# Substitutions in a minibinder against Ralstonia solanacearum adenylate dimethylallyltransferase

Target sequence: MPIRLYLIWGATTTGKTAQSVALARATGAPVISLDRVQCCHELAVGSGRPLPSELLGTRREYLCDRSVSSGVIPAADANQLLFDKVVRYSAHERALILEGGSVSLINAMIRDARWSALGEWALRRIVLPGRAVFIAQAIKRVRDMLEPPPGHASILDELEGLWAHPGNHAVLEDVDGYRQIIRYARASQVPIDRITSIDRSTMATLVERIAQEYWEHALWQEQEFLGIPATWRRADDA

Starting binder, 66 residues: DADLNADEIEFILRFLADFVERVKSPDERDRLRSVIRRMREANKRGMDPETFARFLDEFARRFRER

Predicted structure:
């Protein structure tokens, strides 16, 4: 019986990960992240990797492990790694969950005809809510990134540590969340190498700016996702 | 981490229903369909996260039964 590929995709901050974890918990299927930034373990917090406790015993895998200085994995490379991983799983697994929001990766998959022959698809495009609902959810997520549970690093801890190496600067400036913190710090003359020392007023401002950045990214994602090819559809849409 | 709302739970149930249709044993399919049906009824009444987790674990356990 061909492997079932469960694709859960959509814009940032729309709850994709909680849905993939619930499905994995019920089915035992592993989840493969379709987020190219999450391939950098040094960006775990700011890229939105779920905490180990949030996985609830389910398996979540990333396509590779890249240092930040090497840059975010290009979409073509990510597509090939994903294809090879799914081929390997198809020998042993009944199902895989593919969950993420990388426009360039998902569009590379859509353009790559090999995917239609690999298995049978079940598709879940997450609907982007209205701005007010989205921003309220994004604020909660960004607050957790800035002020995580005890014993966990914040996005500020990540940025401060990574900023010590100049080779990381260009990559950090181009990743959502980190970009806004860097821009705010420069405009406000806050030293990035001491970004963890900012006060609560500054944190409140960053929460709002990052939530707005996430909204703008979500709108872009909604505009840029290509349509899934007809040859992929195996799930009943009812 | 955010709890799933009723619409998100219903979507998960649709994926589980698809998963169940691939199960070979008709008796196993019927048992799994019953779990999904009970989850839908609970979702209509407002299912708390602990109850949802227990249903997911029940589904997983029955799926592994021989």
């Amino acid at each position: 019986m061909p492997i079932r590929l469960y694709l859960i995709w959509g814009a940032t901050t729309t709850g994709k990960t909680a849905q993939s974890v619930a499905l994995a918990r019920a089915t035992g299927a592993p989840v493969i992240s379709l987020d190219r930034v999450q391939c950098c373990h040094e960006l775990a917090v700011g890229s939105g990797r779920p905490l180990p406790s949030e996985l609830l015993g389910t398996r979540r895998e990333y396509l590779c492990d890249r240092s930040v200085s090497s840059g975010v994995i290009p979409a073509a490379d990510a597509n090939q790694l994903l294809f090879d991983k799914v081929v390997r799983y198809s020998a042993h697994e009944r199902a895989l969950i593919l969950e993420g929001g990388s426009v360039s990766l998902i569009n590379a998959m859509i353009r790559d005809a090999r995917w239609s022959a690999l298995g049978e698809w079940a598709l879940r495009r997450i609907v982007l809510p209205g701005r007010a609902v989205f921003i309220a959810q994004a604020i909660k997520r960004v607050r957790d990134m800035l002020e995580p549970p005890p014993g966990h690093a914040s996005i500020l801890d990540e940025l401060e540590g990574l900023w010590a190496h100049p080779g990381n600067h260009a990559v950090l400036e181009d990743v959502d969340g980190y970009r806004q913190i860097i821009r705010y710090a420069r405009a406000s003359q806050v030293p990035i190498d001491r970004i963890t020392s900012i006060d609560r007023s500054t944190m409140a401002t960053l929460v709002e700016r990052i939530a707005q950045e996430y909204w703008e990214h979500a709108l872009w994602q909604e505009q840029e996702f290509l349509g899934i090819p007809a040859t992929w559809r195996r799930a009943d849409d009812a | 981490d955010a709890d799933l709302n009723a619409d998100e739970i219903e979507f998960i149930l649709r994926f589980l229903a698809d998963f169940v249709e691939r199960v070979k044993s008709p008796d196993e399919r019927d048992r799994l369909r019953s779990v999904i049906r009970r989850m839908r009824e609970a979702n209509k009444r407002g299912m708390d996260p602990e109850t949802f987790a227990r249903f997911l674990d029940e589904f997983a356990r029955r799926f592994r039964e021989r």

The site comprises a target helix spanning Ala18 to Thr27, strands bearing Arg4, Tyr6, Ile8 and Ala122 to Arg124, and loop residues including Met1 and Arg94. Below, residues belong to the binder unless assigned to the target. All structures and binding effects described here are computed, not measured. Each round modifies the parent sequence, the best design up to that point.

## Round 1: Asp1 to Trp, Asp57 to Gln

Asp1 grazes target Ala18, and Asp57, in helix 3, forms a salt bridge with target Arg25. With both substitutions in place, the target is predicted to be engaged far worse than by the parent sequence, which is retained.

Trp1 lies against target Val21, Ala22, Arg25 and Leu56, while Gln57 has no stable partner. The lost charge pair may outweigh the added packing, although neither substitution is tested alone.

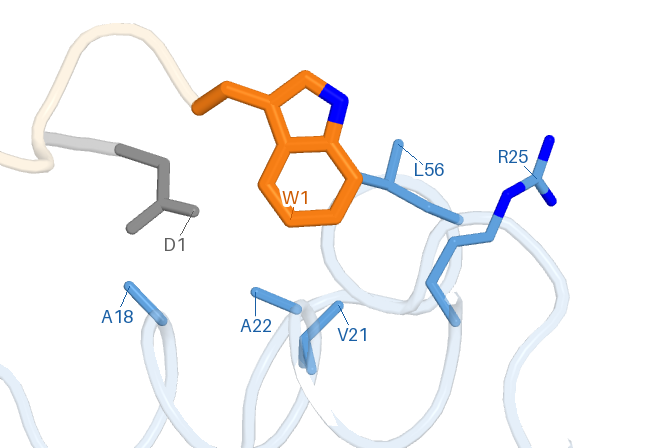
Asp1 to Trp near target Ala18, Val21, Ala22, Arg25 and Leu56, with the old binder superposed on the new pose (old side chain gray, new orange, target blue). These views use one predicted model apiece and draw its polar contacts as dashes; the discussion ignores those that don't recur across predictions.

## Round 2: Leu4 to Asn, Phe15 to Val

Leu4, in the opening loop, contacts target Ala18 and Gln19. Phe15, in helix 1, sits among target Tyr6, Ile8, Leu23 and Ala122 to Arg124. This variant's predicted binding is far weaker than that of the parent sequence, and it is set aside.

No reliable bound structure emerges. Reduced hydrophobic surface at both positions is a plausible cause.

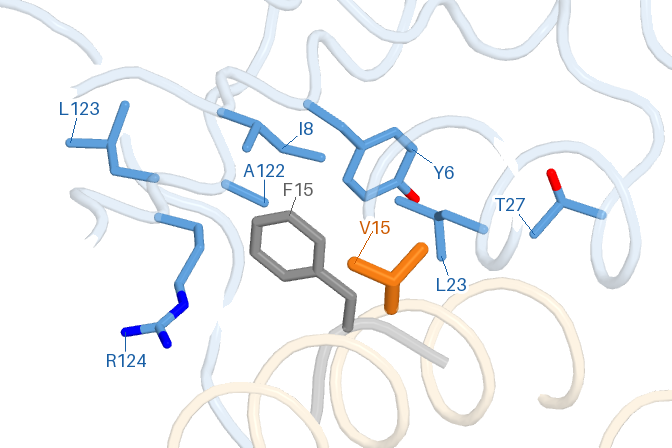
Phe15 to Val, with target Tyr6, Ile8, Leu23 and Arg124.

## Round 3: Glu8 to Gln

Glu8, in helix 1, rests against target Gln19. For the Gln8 variant, predicted binding strength shrinks, so Glu8 stays.

Gln8 keeps that contact and hydrogen-bonds to the backbone of target Thr14. The contacts do not explain the decline, but the negative charge may matter.

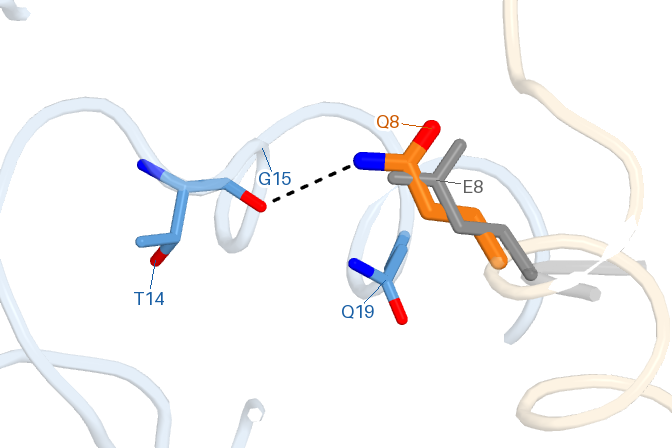
Glu8 to Gln, with target Thr14, Gly15 and Gln19.

## Round 4: Arg14 to Glu, Phe15 to Met

Arg14 lies near the like charge of target Arg124, and Phe15 spans the target's helix and strands. With these substitutions, modelled engagement is worse, and the parent sequence stands.

Glu14 finds no lasting partner, and Met15 reaches only target Tyr6 and Leu23. Here, reduced packing may cost more than relieving the repulsion returns.

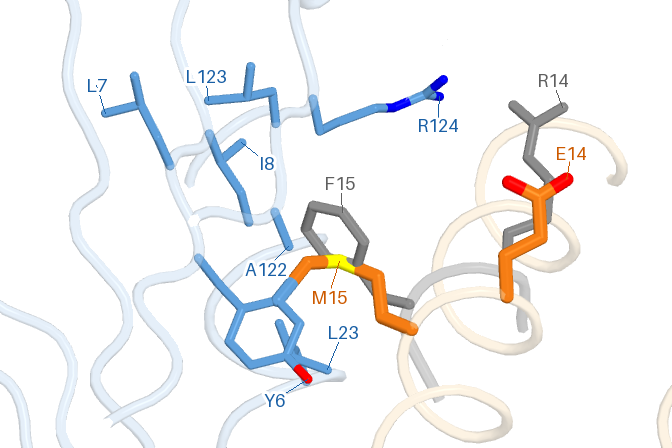
Arg14 to Glu and Phe15 to Met, with target Tyr6, Ile8, Leu23 and Arg124.

## Round 5: Phe11 to Gly, Arg22 to Trp, Leu56 to Tyr

Phe11 contacts target Arg124, and Leu56 contacts target Ala22 and Arg25. Arg22 touches target Met1 and the like-charged target Arg4, hydrogen-bonds to the target Pro2 backbone and pairs with target Glu120. Computed binding is on par with that of the parent sequence, which is kept.

Gly11 nearly loses contact, Trp22 meets target Met1, Ile3, Arg4 and Arg94, and Tyr56 hydrogen-bonds to the target helix backbone. Gains and losses may cancel.

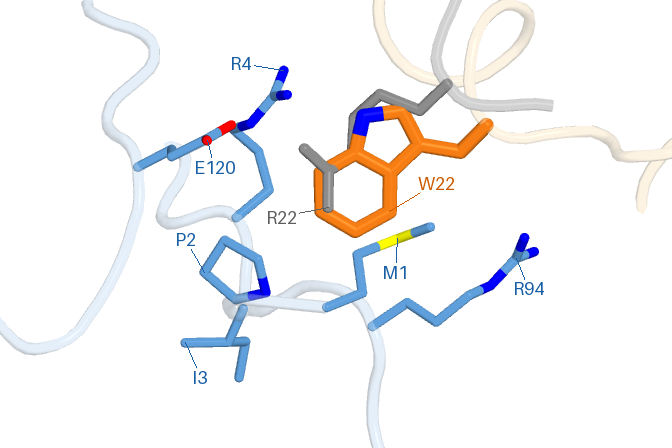
Arg22 to Trp, with target Met1 to Arg4, Arg94 and Glu120.

## Round 6: Asp7 to Glu

Asp7, in helix 1, makes no persistent target contact. For the Glu7 variant, predicted binding strength grows, and it becomes the parent sequence.

Glu7 also lacks a partner, but neighboring Glu8 gains a hydrogen bond to target Gln19. Glutamate favors helices more than aspartate does, so the benefit may be indirect.

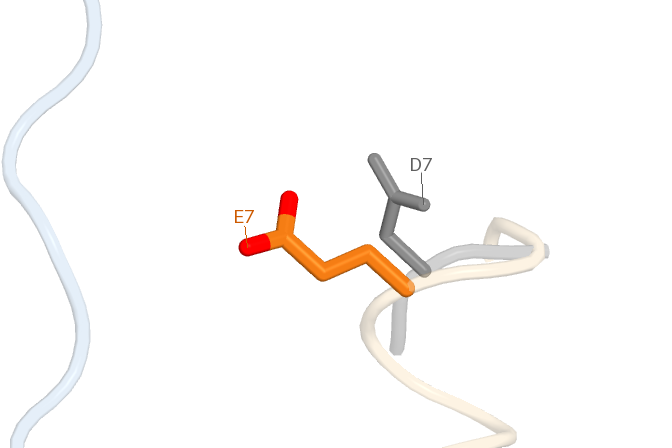
Asp7 to Glu, with no target residue near enough to draw.

## Round 7: Ala2 to Ile

Ala2, in the opening loop, only brushes target Ala18. With Ile2 in place, the target is predicted to be engaged about as well as before, and the substitution is not adopted.

Ile2 contacts target Val21, Ala22 and Leu56, but Glu8 loses its hydrogen bond, possibly offsetting the gain.

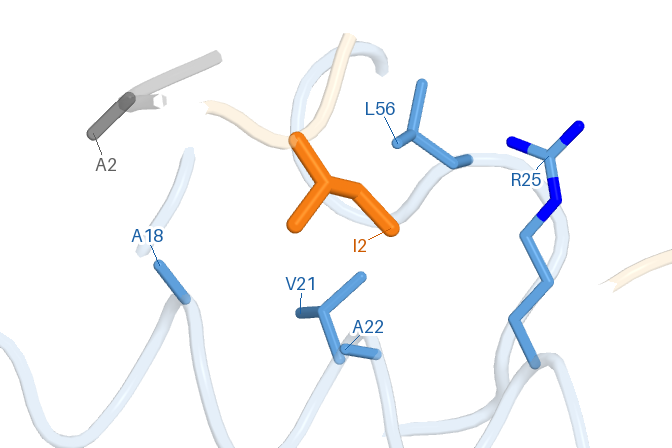
Ala2 to Ile near target Ala18, Val21, Ala22 and Leu56, with the old binder superposed on the new pose.

## Round 8: Glu8 to Gln alongside Glu7

Glu8 now both touches and hydrogen-bonds to target Gln19. The Gln8 variant's modelled binding is far weaker than that of the parent sequence, and Glu8 remains.

Gln8 keeps the packing without the hydrogen bond. Together with round 3, this suggests a preference for a carboxylate over a similarly sized amide.

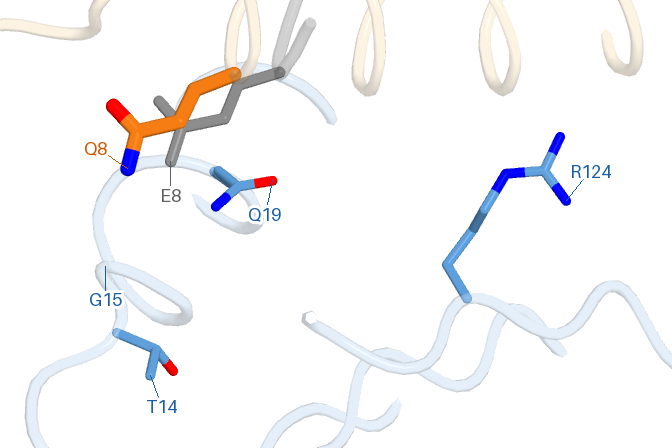
Glu8 to Gln, with target Thr14, Gly15, Gln19 and Arg124.

## Round 9: Phe19 to Leu, Ala53 to Asp

Phe19, in helix 1, contacts target Tyr6, Thr27 and Ala95, and its backbone hydrogen-bonds to that tyrosine. Ala53, in helix 3, skims target Arg25. Predicted binding strength persists, and the parent sequence is unchanged.

Leu19 retains only the packing with target Tyr6 and Thr27. A new salt bridge from Asp53 to target Arg25 may compensate.

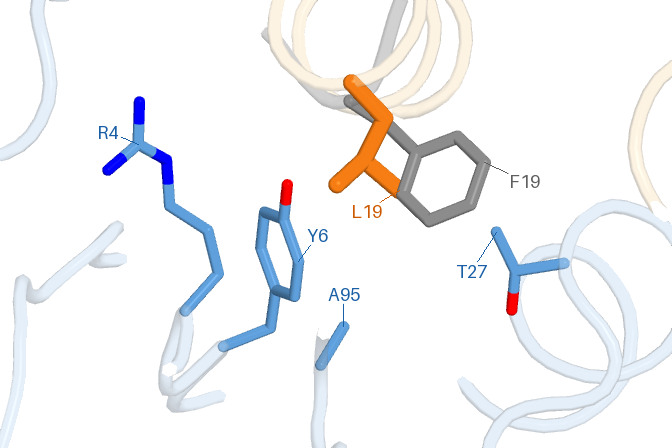
Phe19 to Leu, with target Arg4, Tyr6, Thr27 and Ala95.

## Round 10: Phe19 to Leu, Arg22 to Thr, Ala53 to Asp

The previous pair is combined with replacement of Arg22, which lies against target Met1 and Arg4. With all three in place, predicted engagement is slightly better, and all are carried forward.

Thr22 keeps that packing, Leu19 reproduces the Phe19 contacts, and Asp53 pairs with target Arg25. Comparison with round 9 points to Thr22: removing a positive charge beside target Arg4 may narrowly outweigh the lost bonds to target Pro2 and Glu120.

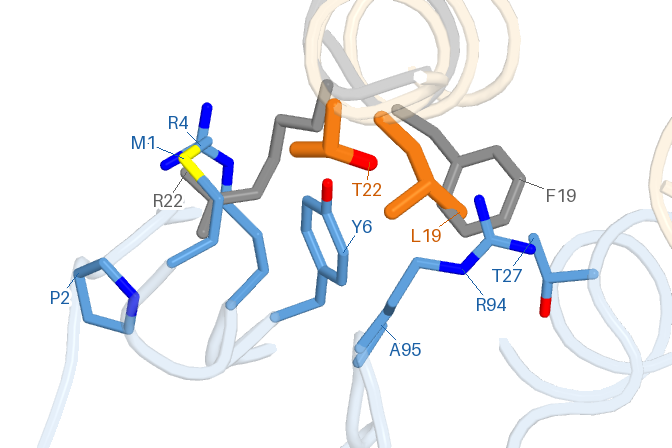
Arg22 to Thr and Phe19 to Leu, with target Met1, Arg4, Tyr6, Thr27 and Ala95.

## Round 11: Glu8 to Leu, Phe11 to Trp, Phe15 to Trp

Glu8 hydrogen-bonds to target Gln19, Phe11 leans on target Arg124, and Phe15 occupies the patch around target Ile8 and Leu23. This variant's computed binding is far weaker, and it is discarded.

Both tryptophans keep their predecessors' partners, while Leu8 bonds to target Gln19 only through its backbone. Ile12, Leu16 and Asp18 lose contacts, so the larger rings may displace helix 1, and the missing carboxylate may also contribute.

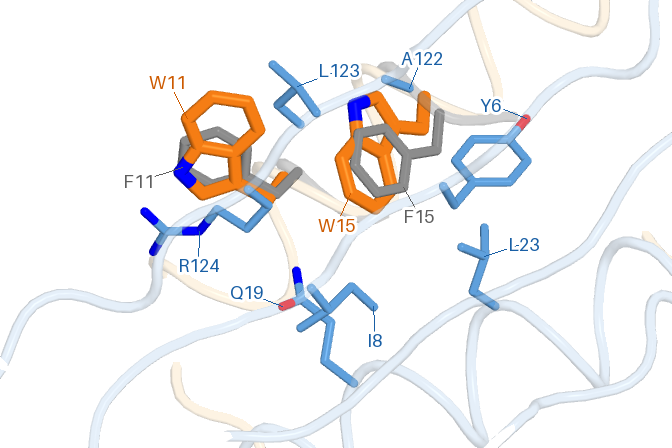
Phe11 to Trp and Phe15 to Trp, with target Tyr6, Ile8, Gln19, Leu23 and Arg124.

## Round 12: Ala2 to Ile, Leu19 to Phe

Ala2 scarcely reaches target Ala18, and Leu19 contacts target Tyr6, Thr27 and Ala95. For this variant, predicted binding strength grows, making it the parent sequence.

Ile2 covers target Val21, Ala22 and Leu56, this time with the Glu8 hydrogen bond intact. Phe19 additionally reaches target Arg94, to which the Thr22 backbone now hydrogen-bonds. Broader packing probably helps, but the credit cannot be divided.

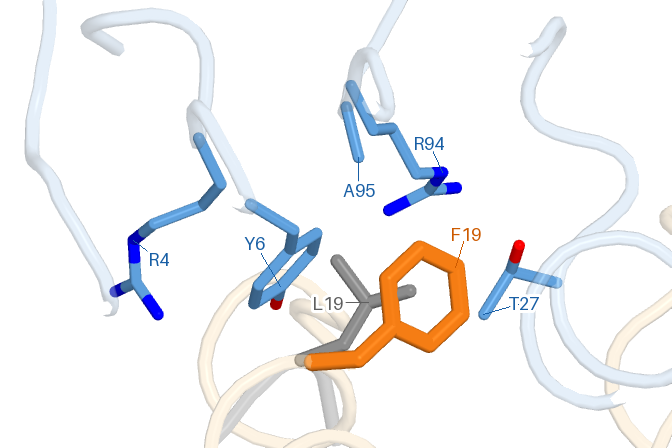
Leu19 to Phe, with target Tyr6, Thr27, Arg94 and Ala95.

## Round 13: Glu65 to Arg

Glu65, in the closing loop, forms a salt bridge with target Arg94. With Arg65 in place, modelled engagement is about equal, and the parent sequence is kept.

Arg65 has no stable target contact, suggesting that this peripheral salt bridge contributes little.

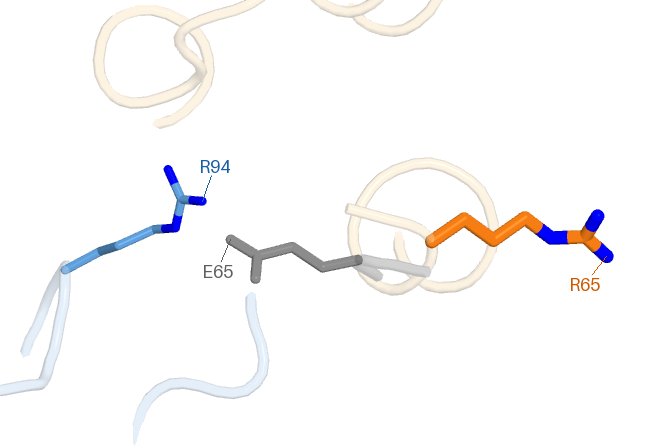
Glu65 to Arg, with target Arg94.

## Round 14: Phe11 to Asp, Asp18 to Tyr, Val23 to Tyr

Phe11 contacts target Arg124, and the loop residue Val23 grazes target Arg94. Asp18, in helix 1, pairs with target Arg4 and Arg234 and hydrogen-bonds to target Tyr6. Predicted binding is far weaker than that of the parent sequence, which stands.

Asp11 forms a salt bridge with target Arg124, and Tyr23 meets target Met1, Arg4 and Arg94, but Tyr18 touches only target Asp236. Loss of the Asp18 network is a likely cause, though it is not isolated.

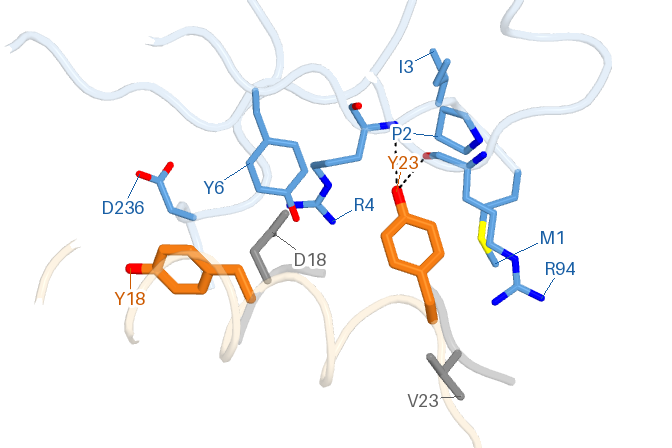
Asp18 to Tyr and Val23 to Tyr, with target Met1, Arg4, Tyr6, Arg94 and Asp236.

## Round 15: Asp1 to Met, Phe15 to Met, Asp53 to Ala

Asp1 brushes target Leu56, Phe15 spans the target's helix and strands, and Asp53 pairs with target Arg25. Computed binding strength persists, and the variant is not adopted.

Binder Met1 remains marginal, Ala53 gives up the salt bridge, and Met15 contacts target Tyr6, Leu23, Arg124 and Ala238. This wider reach than in round 4 may explain why methionine is tolerated here.

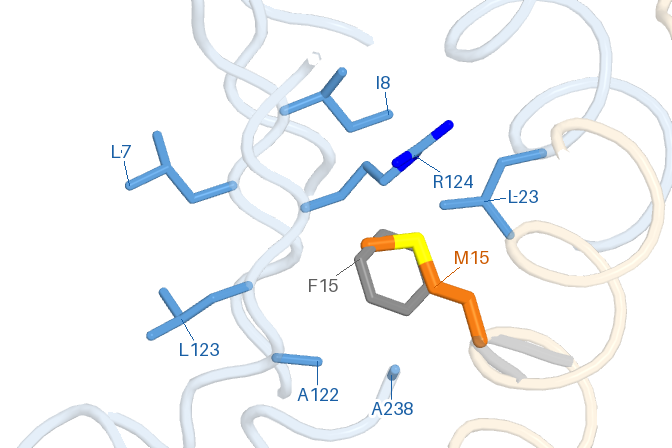
Phe15 to Met, with target Ile8, Leu23, Arg124 and Ala238.

## Asp7 to Glu, Arg22 to Thr, Ala53 to Asp and Ala2 to Ile combined

The round 12 design ranks best, with predicted binding far stronger than that of the starting binder.

Final sequence: DIDLNAEEIEFILRFLADFVETVKSPDERDRLRSVIRRMREANKRGMDPETFDRFLDEFARRFRER

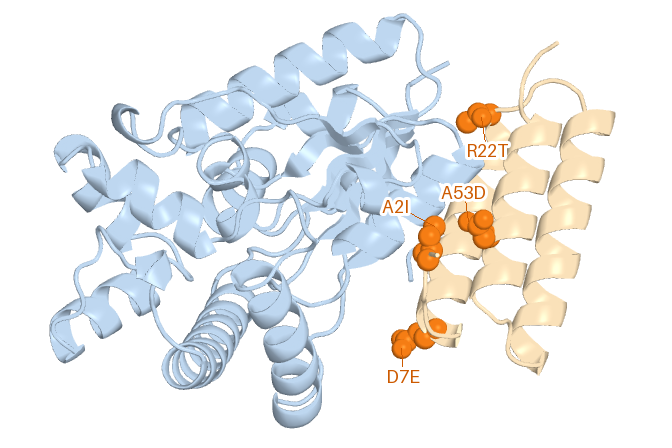
The final complex, with the target pale blue, the binder pale orange and side chains differing from the start as orange spheres.

The predictions favor a hydrophobic face against the target's helix and strands. Phe15 and Phe19 form its center, supported by Ile2, Leu4, Ile12, Leu16 and the nonpolar side of helix 3. Met15 and Leu19 are tolerated in some combinations.

Around this face, they favor acidic side chains: Glu8 at target Gln19, Asp18 at target Arg4, Tyr6 and Arg234, and Asp57 at target Arg25. The Asp53 and Glu65 salt bridges appear more dispensable. Glu is preferred to Asp at position 7, and neutral Thr slightly to Arg at position 22.

The clearest substitution to avoid is Glu8 to Gln. Variants that replace Asp18 or Asp57, or put Val or Trp at position 15, are also predicted to bind far more weakly, although each carries other substitutions.